# Tuning a minibinder against a plant KH domain protein

The target, a K Homology (KH) domain-containing protein from green plants: MEIENVTSDVTMDPPPASNPGSLPVKPNFKPLTAHEISDGQVQFRKIPVPSHRYTPLEKAWMDIYTSIFEQMKVDIRMNFKARRVELKTRPDTPDISNIQKSADFVHAFMLGFDICDAVALLRVDELYVDSFEIKDVKTLRGEHLSRAIGRLSGKGGKTKFAIENSTRTRIVIADTKIHILGSFTNIKVARDSLCSLIMGSPAGKVYSKLRAVTARLY

The starting design, a 69-residue minibinder: QRRILVSEEELKRFVDLVMWEDDDFDEDEIWLKFQLRGFLKSLGIDLDEDEFEYAFRKVAELIEERRRQ

Backbone model:
Amino acid sequence: MEIENVTSDVTMDPPPASNPGSLPVKPNFKPLTAHEISDGQVQFRKIPVPSHRYTPLEKAWMDIYTSIFEQMKVDIRMNFKARRVELKTRPDTPDISNIQKSADFVHAFMLGFDICDAVALLRVDELYVDSFEIKDVKTLRGEHLSRAIGRLSGKGGKTKFAIENSTRTRIVIADTKIHILGSFTNIKVARDSLCSLIMGSPAGKVYSKLRAVTARLY
Amino acid sequence: QRRILVSEEELKRFVDLVMWEDDDFDEDEIWLKFQLRGFLKSLGIDLDEDEFEYAFRKVAELIEERRRQ
């Protein structure tokens, strides 16, 4: 009888609660323990900046800052001594999830994604970044490892671009680490293609399989 | 009146945003300037380089005042 009213936050104030960043929630919500906790509670996120990402961060700072401070309504600063970008919710943050989305965006930038790709993490739900190392797929050393990395990119980056376009993902190859940005399903397809290349499958065979799989999904 | 395009109150708000409580914040000049440019752009304030440097000097003064507290 009352279990459906556990979601009564949704049913009690559907139209007037159209302002998710607006605090406070009115007294009709007697069991507002979460509201009472969040009312006095500032959330923080701290994202380490790798040494090789400082110069790219400097160049992209304006775009990152305005996306987070202006659009997501989250406070952002660069803590140079701590080697971190730091985020803090503020009283006018309209949705508490904005700080996590902002942290994911900054983290994707630190992994090597371009701003124009990473910004989707702020705008589109159900986007993720998946990461794995080549050594987790196959043990390779020396020139064999270098050749495997080369196969993932292909001549002029052509192989990487073909997989990205076919799967609607973005792929960063950072030495032996691989990062994939996309929907959960699209990431799985892209990862399988990359793993096949690491295992030694010819690019043409990988493309044929990729075309078959994506034709079924899209 | 090209000299003053941003109020001291706006600059104090900026200082409040970068100096958090219990703070290990490092005042690196280059990074502080990047942050100030982002803040001013978010307010729709467009300064030339001379105006920006003046605003930055005021920010530095306000930070020093806060630290003497």

The target site combined a helical face, including Glu58, Trp61, Met62, Tyr65 and Phe69, with strands carrying Arg77 and Met78. The binder's first helix and following loop lay along the strands, while its second helix covered the helical face. Every structure and outcome here was computed, and nothing was measured.

Each step applied substitutions to the current lead, the best binder so far.

## Step 1

With Asp26Ile, Gln35Glu and Phe39Ile, the modelled interface deteriorated sharply. In the starting design, loop residue Asp26 touched target Lys81. On the second helix, Gln35 hydrogen-bonded to the target's Met78 backbone, and Phe39 rested against target Tyr65 and Phe69. The variant could not be placed reliably, leaving the cause unresolved.

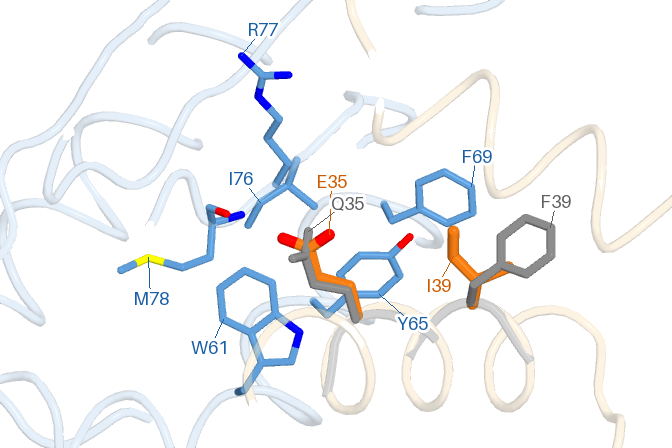
Gln35Glu and Phe39Ile overlaid on the earlier pose near target Trp61, Tyr65, Phe69 and Met78, with old side chains gray, new ones orange and target residues blue. Throughout, dashed lines are the polar contacts of just the one model drawn; the text follows the consensus of the predictions, so the two can differ.

## Step 2

Asp23Pro, Gln35Glu and Ser42His scored far below the starting design. Loop residue Asp23 had formed a salt bridge with target Arg77, and Ser42 had touched target Phe69. Again no dependable pose emerged. Both variants so far contained Glu35, but neither tested it alone.

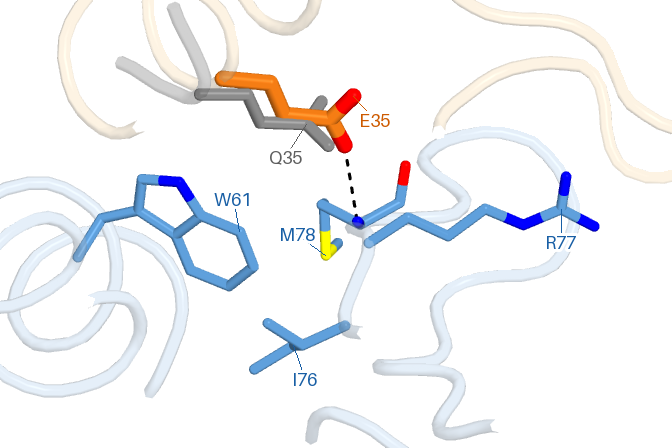
Gln35Glu beside target Trp61, Arg77 and Met78.

## Step 3

Asp24Asn, Trp31Met and Phe39Val were predicted to be deleterious. Asp24 had only grazed the target, but Trp31 had nestled among target Leu57, Glu58, Trp61, Met78 and Phe80. Methionine and valine offer less surface than the aromatic rings they replaced, a plausible cost, though the new pose was too uncertain to confirm it.

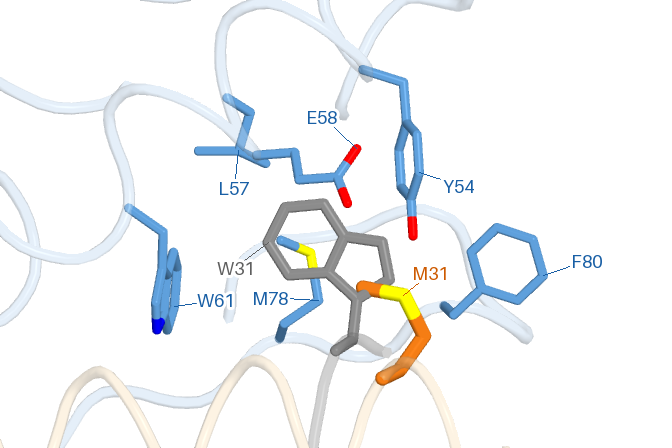
Trp31Met among target Leu57, Trp61, Met78 and Phe80.

## Step 4

Arg37Glu gave a predicted gain and became the current lead. Both side chains lay against target Met62 from the second helix, so the contacts did not explain why reversing the charge helped.

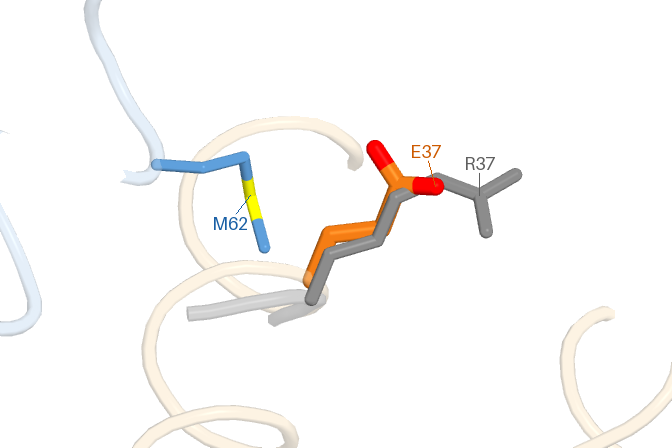
Arg37Glu next to target Met62.

## Step 5

Leu17Tyr, Asp26Leu and Glu37Gln brought a large predicted loss. On the first helix, Tyr17 reached target Tyr65 and Phe69 and hydrogen-bonded to the Ile76 backbone. However, the pose shifted: Leu26 lost aspartate's hydrogen bond to the target's Phe80 backbone, and Gln37 only skimmed target Met62. The bulkier tyrosine may have won its contacts at the expense of the overall fit.

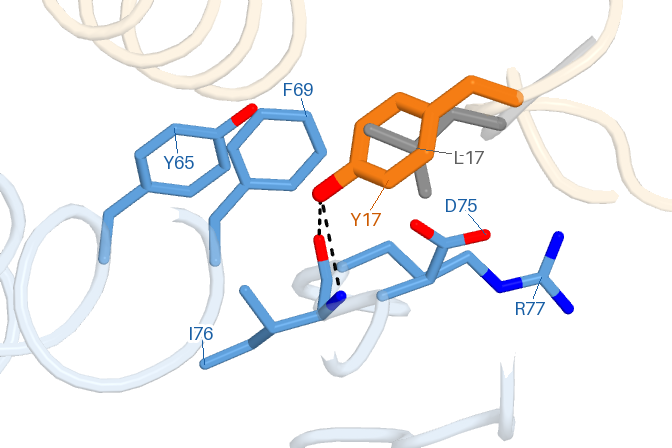
Leu17Tyr near target Tyr65, Phe69, Asp75 and Ile76.

## Step 6

Val18Asp with Asp23Asn was far inferior by the score. Val18's backbone hydrogen bond and Asp23's salt bridge, both to target Arg77, disappeared. Aspartate is poorly suited to strand-like backbone pairing and asparagine has no charge, so releasing both holds on Arg77 together may have been the problem.

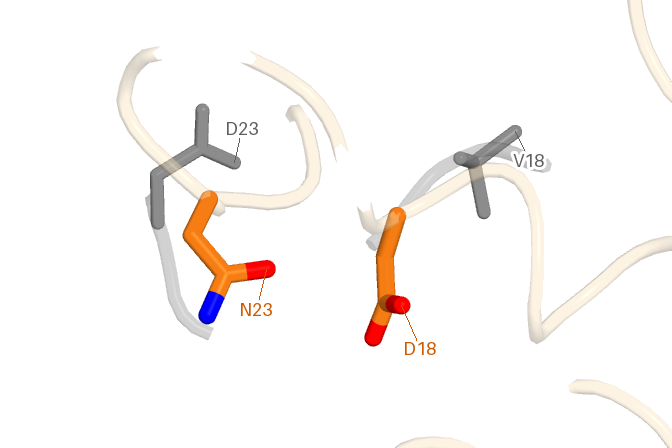
Val18Asp and Asp23Asn, with the old binder overlaid on the new pose and no target residue near enough to draw.

## Step 7

The modelled interface deteriorated with Asp23Glu, Glu37Thr and Phe39Tyr. Thr37 still met target Met62, and Tyr39 kept target Tyr65 and Phe69. Glu23 retained its charge but lost the salt bridge to target Arg77. That was the clearest difference, though not necessarily the cause.

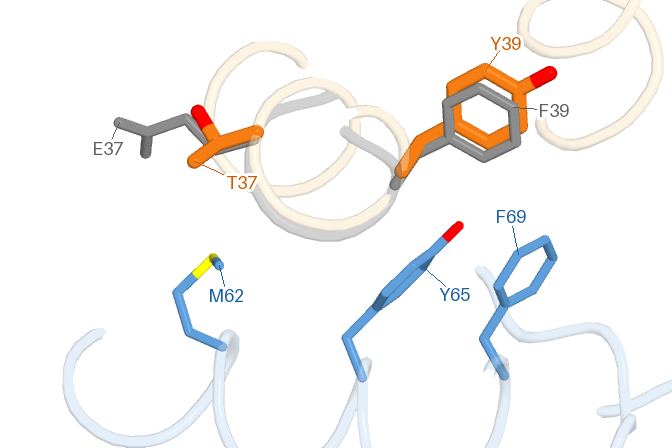
Phe39Tyr and Glu37Thr by target Met62, Tyr65 and Phe69.

## Step 8

Met19Ala, Phe34Trp and Lys41Gly scored well below the current lead. Position 19 stayed marginal. The larger Trp34 packed against target Leu57, Glu58 and Trp61, while binder Trp31 lost the latter two, suggesting competition for space. Gly41 gave up lysine's contacts with target Met62 and Thr66, and may also have loosened the helix.

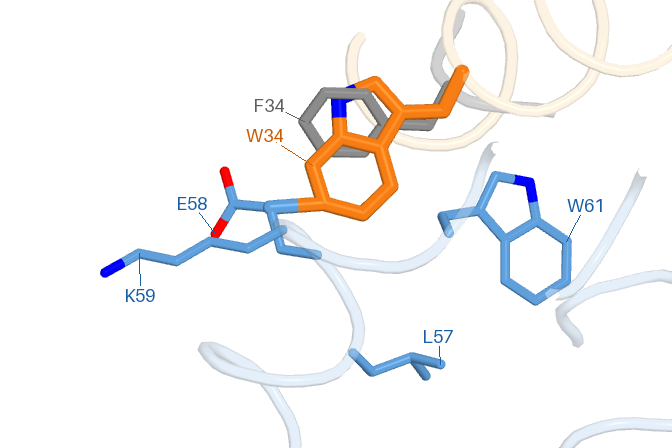
Phe34Trp against target Leu57, Glu58 and Trp61.

## Step 9

Glu37Ala and Ser42His produced a predicted loss. His42 extended from target Phe69 to Glu70, but the short Ala37 hardly reached target Met62. Binder Phe39 and Lys41 also slipped off target Tyr65 and Thr66, respectively, so the second helix may have been less well seated.

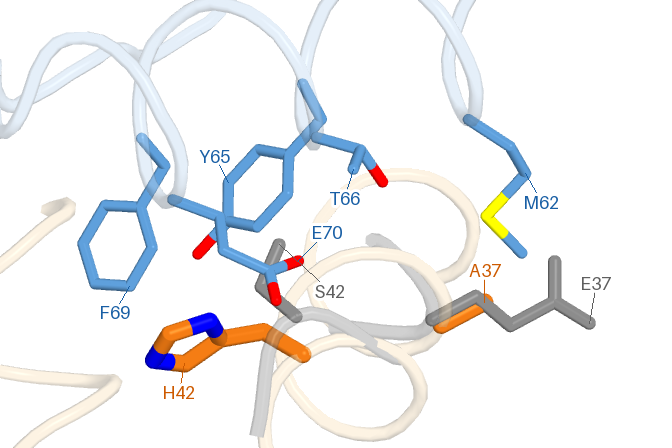
Ser42His and Glu37Ala near target Met62, Phe69 and Glu70.

## Step 10

Asp28His and Gly38Ala improved the modelled interface and were carried forward. In the loop, His28 kept the contact with target Phe80. Gly38 had only brushed the target, whereas Ala38 packed against its Met62 and Tyr65. A methyl group could fill that small gap and steady the helix, though the two substitutions were not separated. The gain came despite binder Phe34 losing a backbone hydrogen bond to target Trp61.

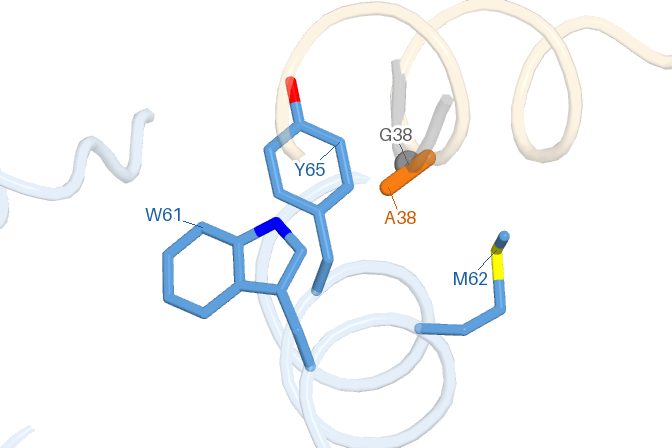
Gly38Ala facing target Trp61, Met62 and Tyr65.

## Step 11

Trp20Gly, His28Asn and Ser42His were inferior by the score. Asn28 still touched target Phe80, and His42 again reached target Glu70. Loop residue Trp20 had spread across target Phe44, Arg77, Glu86, Leu87 and Lys88, a patch that glycine left almost bare. Removing the ring was the likeliest cost, and binder Asp23's salt bridge vanished too.

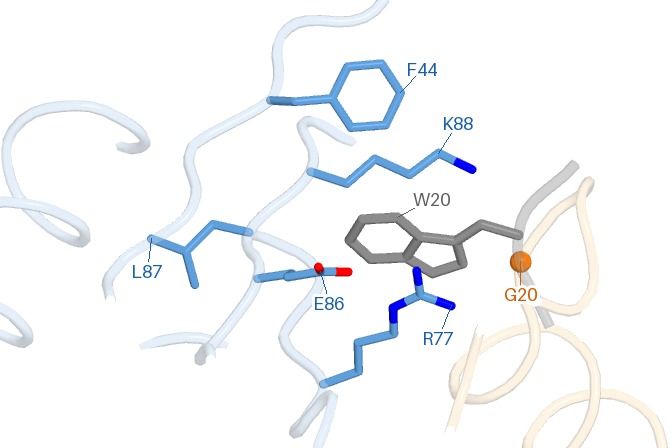
Trp20Gly over target Phe44, Arg77, Glu86, Leu87 and Lys88.

## Step 12

Phe34Met, Gln35Arg and Glu37Arg were predicted to be strongly deleterious. The original residues had met target Glu58, Trp61, Met62 and Met78, but the variant had no trustworthy pose. Arg35 would put a long, positive side chain near target Arg77, a possible conflict, and Arg37 undid step 4.

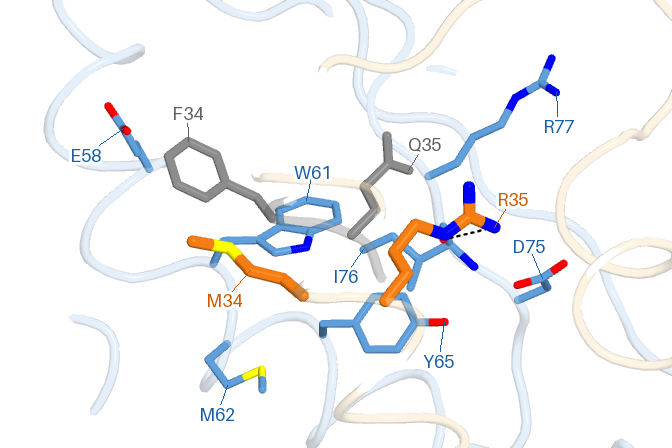
Gln35Arg and Phe34Met near target Glu58, Trp61 and Arg77.

## Step 13

Under Gln35Leu and Ala38Arg, the modelled interface deteriorated badly. No convincing pose was found, so only chemistry offered clues. Leucine's side chain cannot hydrogen-bond to the target's Met78 backbone, and arginine was probably too large for the space by target Met62 and Tyr65.

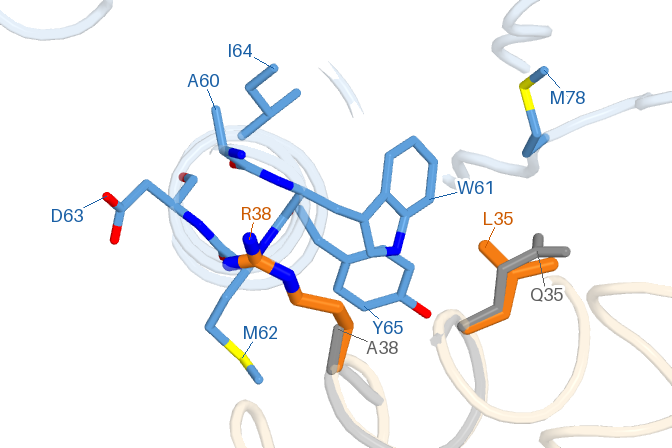
Gln35Leu and Ala38Arg overlaid on the earlier pose near target Trp61, Met62, Tyr65 and Met78.

## Step 14

Leu17Met with Ala38Ile scored below the current lead. Both reached further, Met17 adding target Tyr65 and Asp75, and Ile38 adding target Trp61. Yet binder Glu37 and Ser42 lost their packing, and binder Asp24 lost a salt bridge to target Lys81. The branched isoleucine may have propped the helix away from the surface.

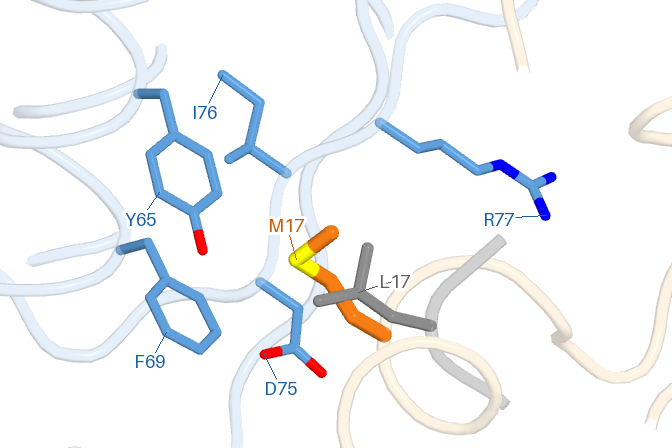
Leu17Met beside target Tyr65, Phe69 and Asp75.

## Step 15

Asp26Glu, Phe34Ile and Gln35Glu were predicted to be beneficial, and this variant became the current lead. Glu26 stayed against target Lys81, a suitable partner for an acid. Ile34 packed on target Trp61 as well as Glu58, perhaps fitting better than the larger ring. Glu35 no longer packed on target Arg77 but kept the hydrogen bond to the Met78 backbone. Glutamate was therefore acceptable here, despite its presence in steps 1 and 2.

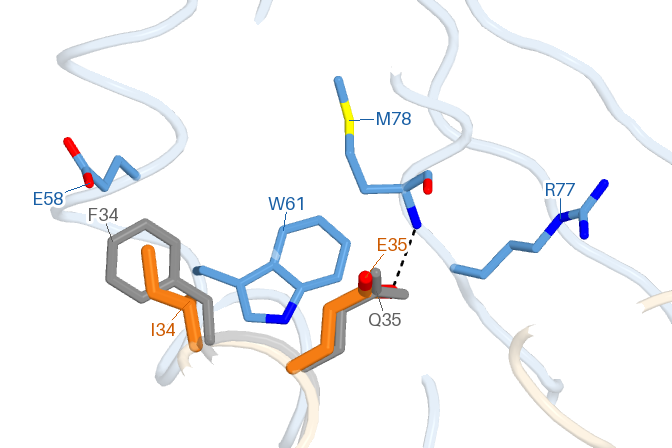
Gln35Glu and Phe34Ile against target Glu58, Trp61, Arg77 and Met78.

## Step 16

Ile30Lys, Lys41His and Ser42His scored above the current lead and were kept. On the second helix, Ile30 had scarcely touched target Glu58, but Lys30 formed a salt bridge with it. His41 retained target Met62, and His42 spanned target Phe69 and Glu70. Since His42 had made those same contacts in losing variants, the new charge pair was the more persuasive explanation, although it was not isolated.

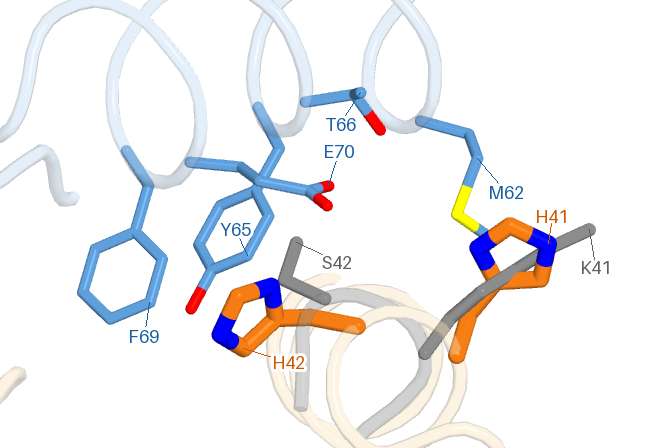
Ser42His and Lys41His along target Met62, Phe69 and Glu70.

## Step 17

Leu5Tyr, Asp23Pro and Phe56Val were superior by the score and were retained. Positions 5 and 56, in a loop and the third helix, had no lasting target contact before or after. Pro23 surrendered the salt bridge to target Arg77, but binder Asp22 moved against that arginine and binder Met19 gained a backbone hydrogen bond to it. Proline may have reshaped the loop, letting neighbors take over while Val18 held on.

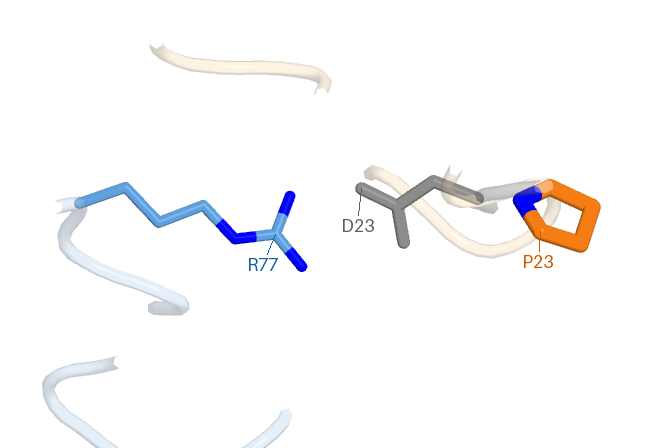
Asp23Pro near target Arg77.

## The resulting binder

The best design combined steps 4, 10, 15, 16 and 17. It scored far above the start, with a confidently predicted interface.

Its sequence: QRRIYVSEEELKRFVDLVMWEDPDFEEHEKWLKIELEAFLHHLGIDLDEDEFEYAVRKVAELIEERRRQ

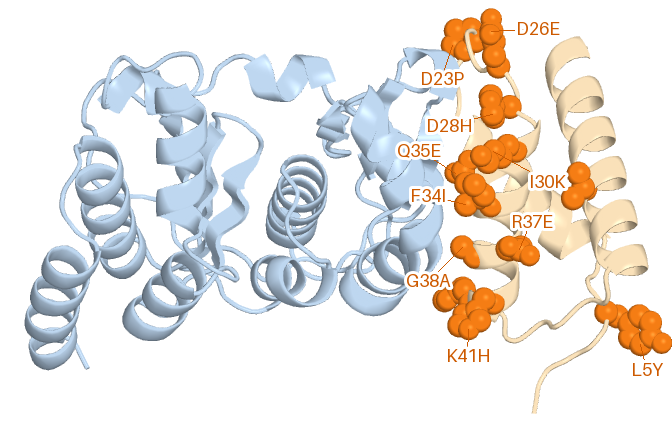
The final complex, with the target pale blue, the binder pale orange and side chains differing from the start as orange spheres.

## What this target wants

The predictions favored broad aromatic side chains at binder positions 20 and 31: Trp20 across the target's strands, and Trp31 among target Leu57, Trp61, Met78 and Phe80. Around them, they favored modest hydrophobic residues, with Leu17 on target Phe69, Ile34 on target Trp61, and Ala38 against target Met62 and Tyr65. Position 35 suited glutamine or glutamate, both able to hydrogen-bond to the target's Met78 backbone.

Target Arg77 was best served by backbone hydrogen bonds from binder Val18 and Met19 and a salt bridge from a loop aspartate, ultimately Asp22. Binder Glu26 paired with target Lys81, and binder Lys30 with target Glu58. Histidines 28, 41 and 42 lined the edges, and glutamate was preferred to arginine at 37.

The models argued against shrinking either tryptophan, adding bulk at 17, 34 or 38, placing leucine or arginine at 35, and replacing Phe39, although Phe39 was no longer a prominent contact by the end. These cautions all came from combined substitutions, so they remain tentative.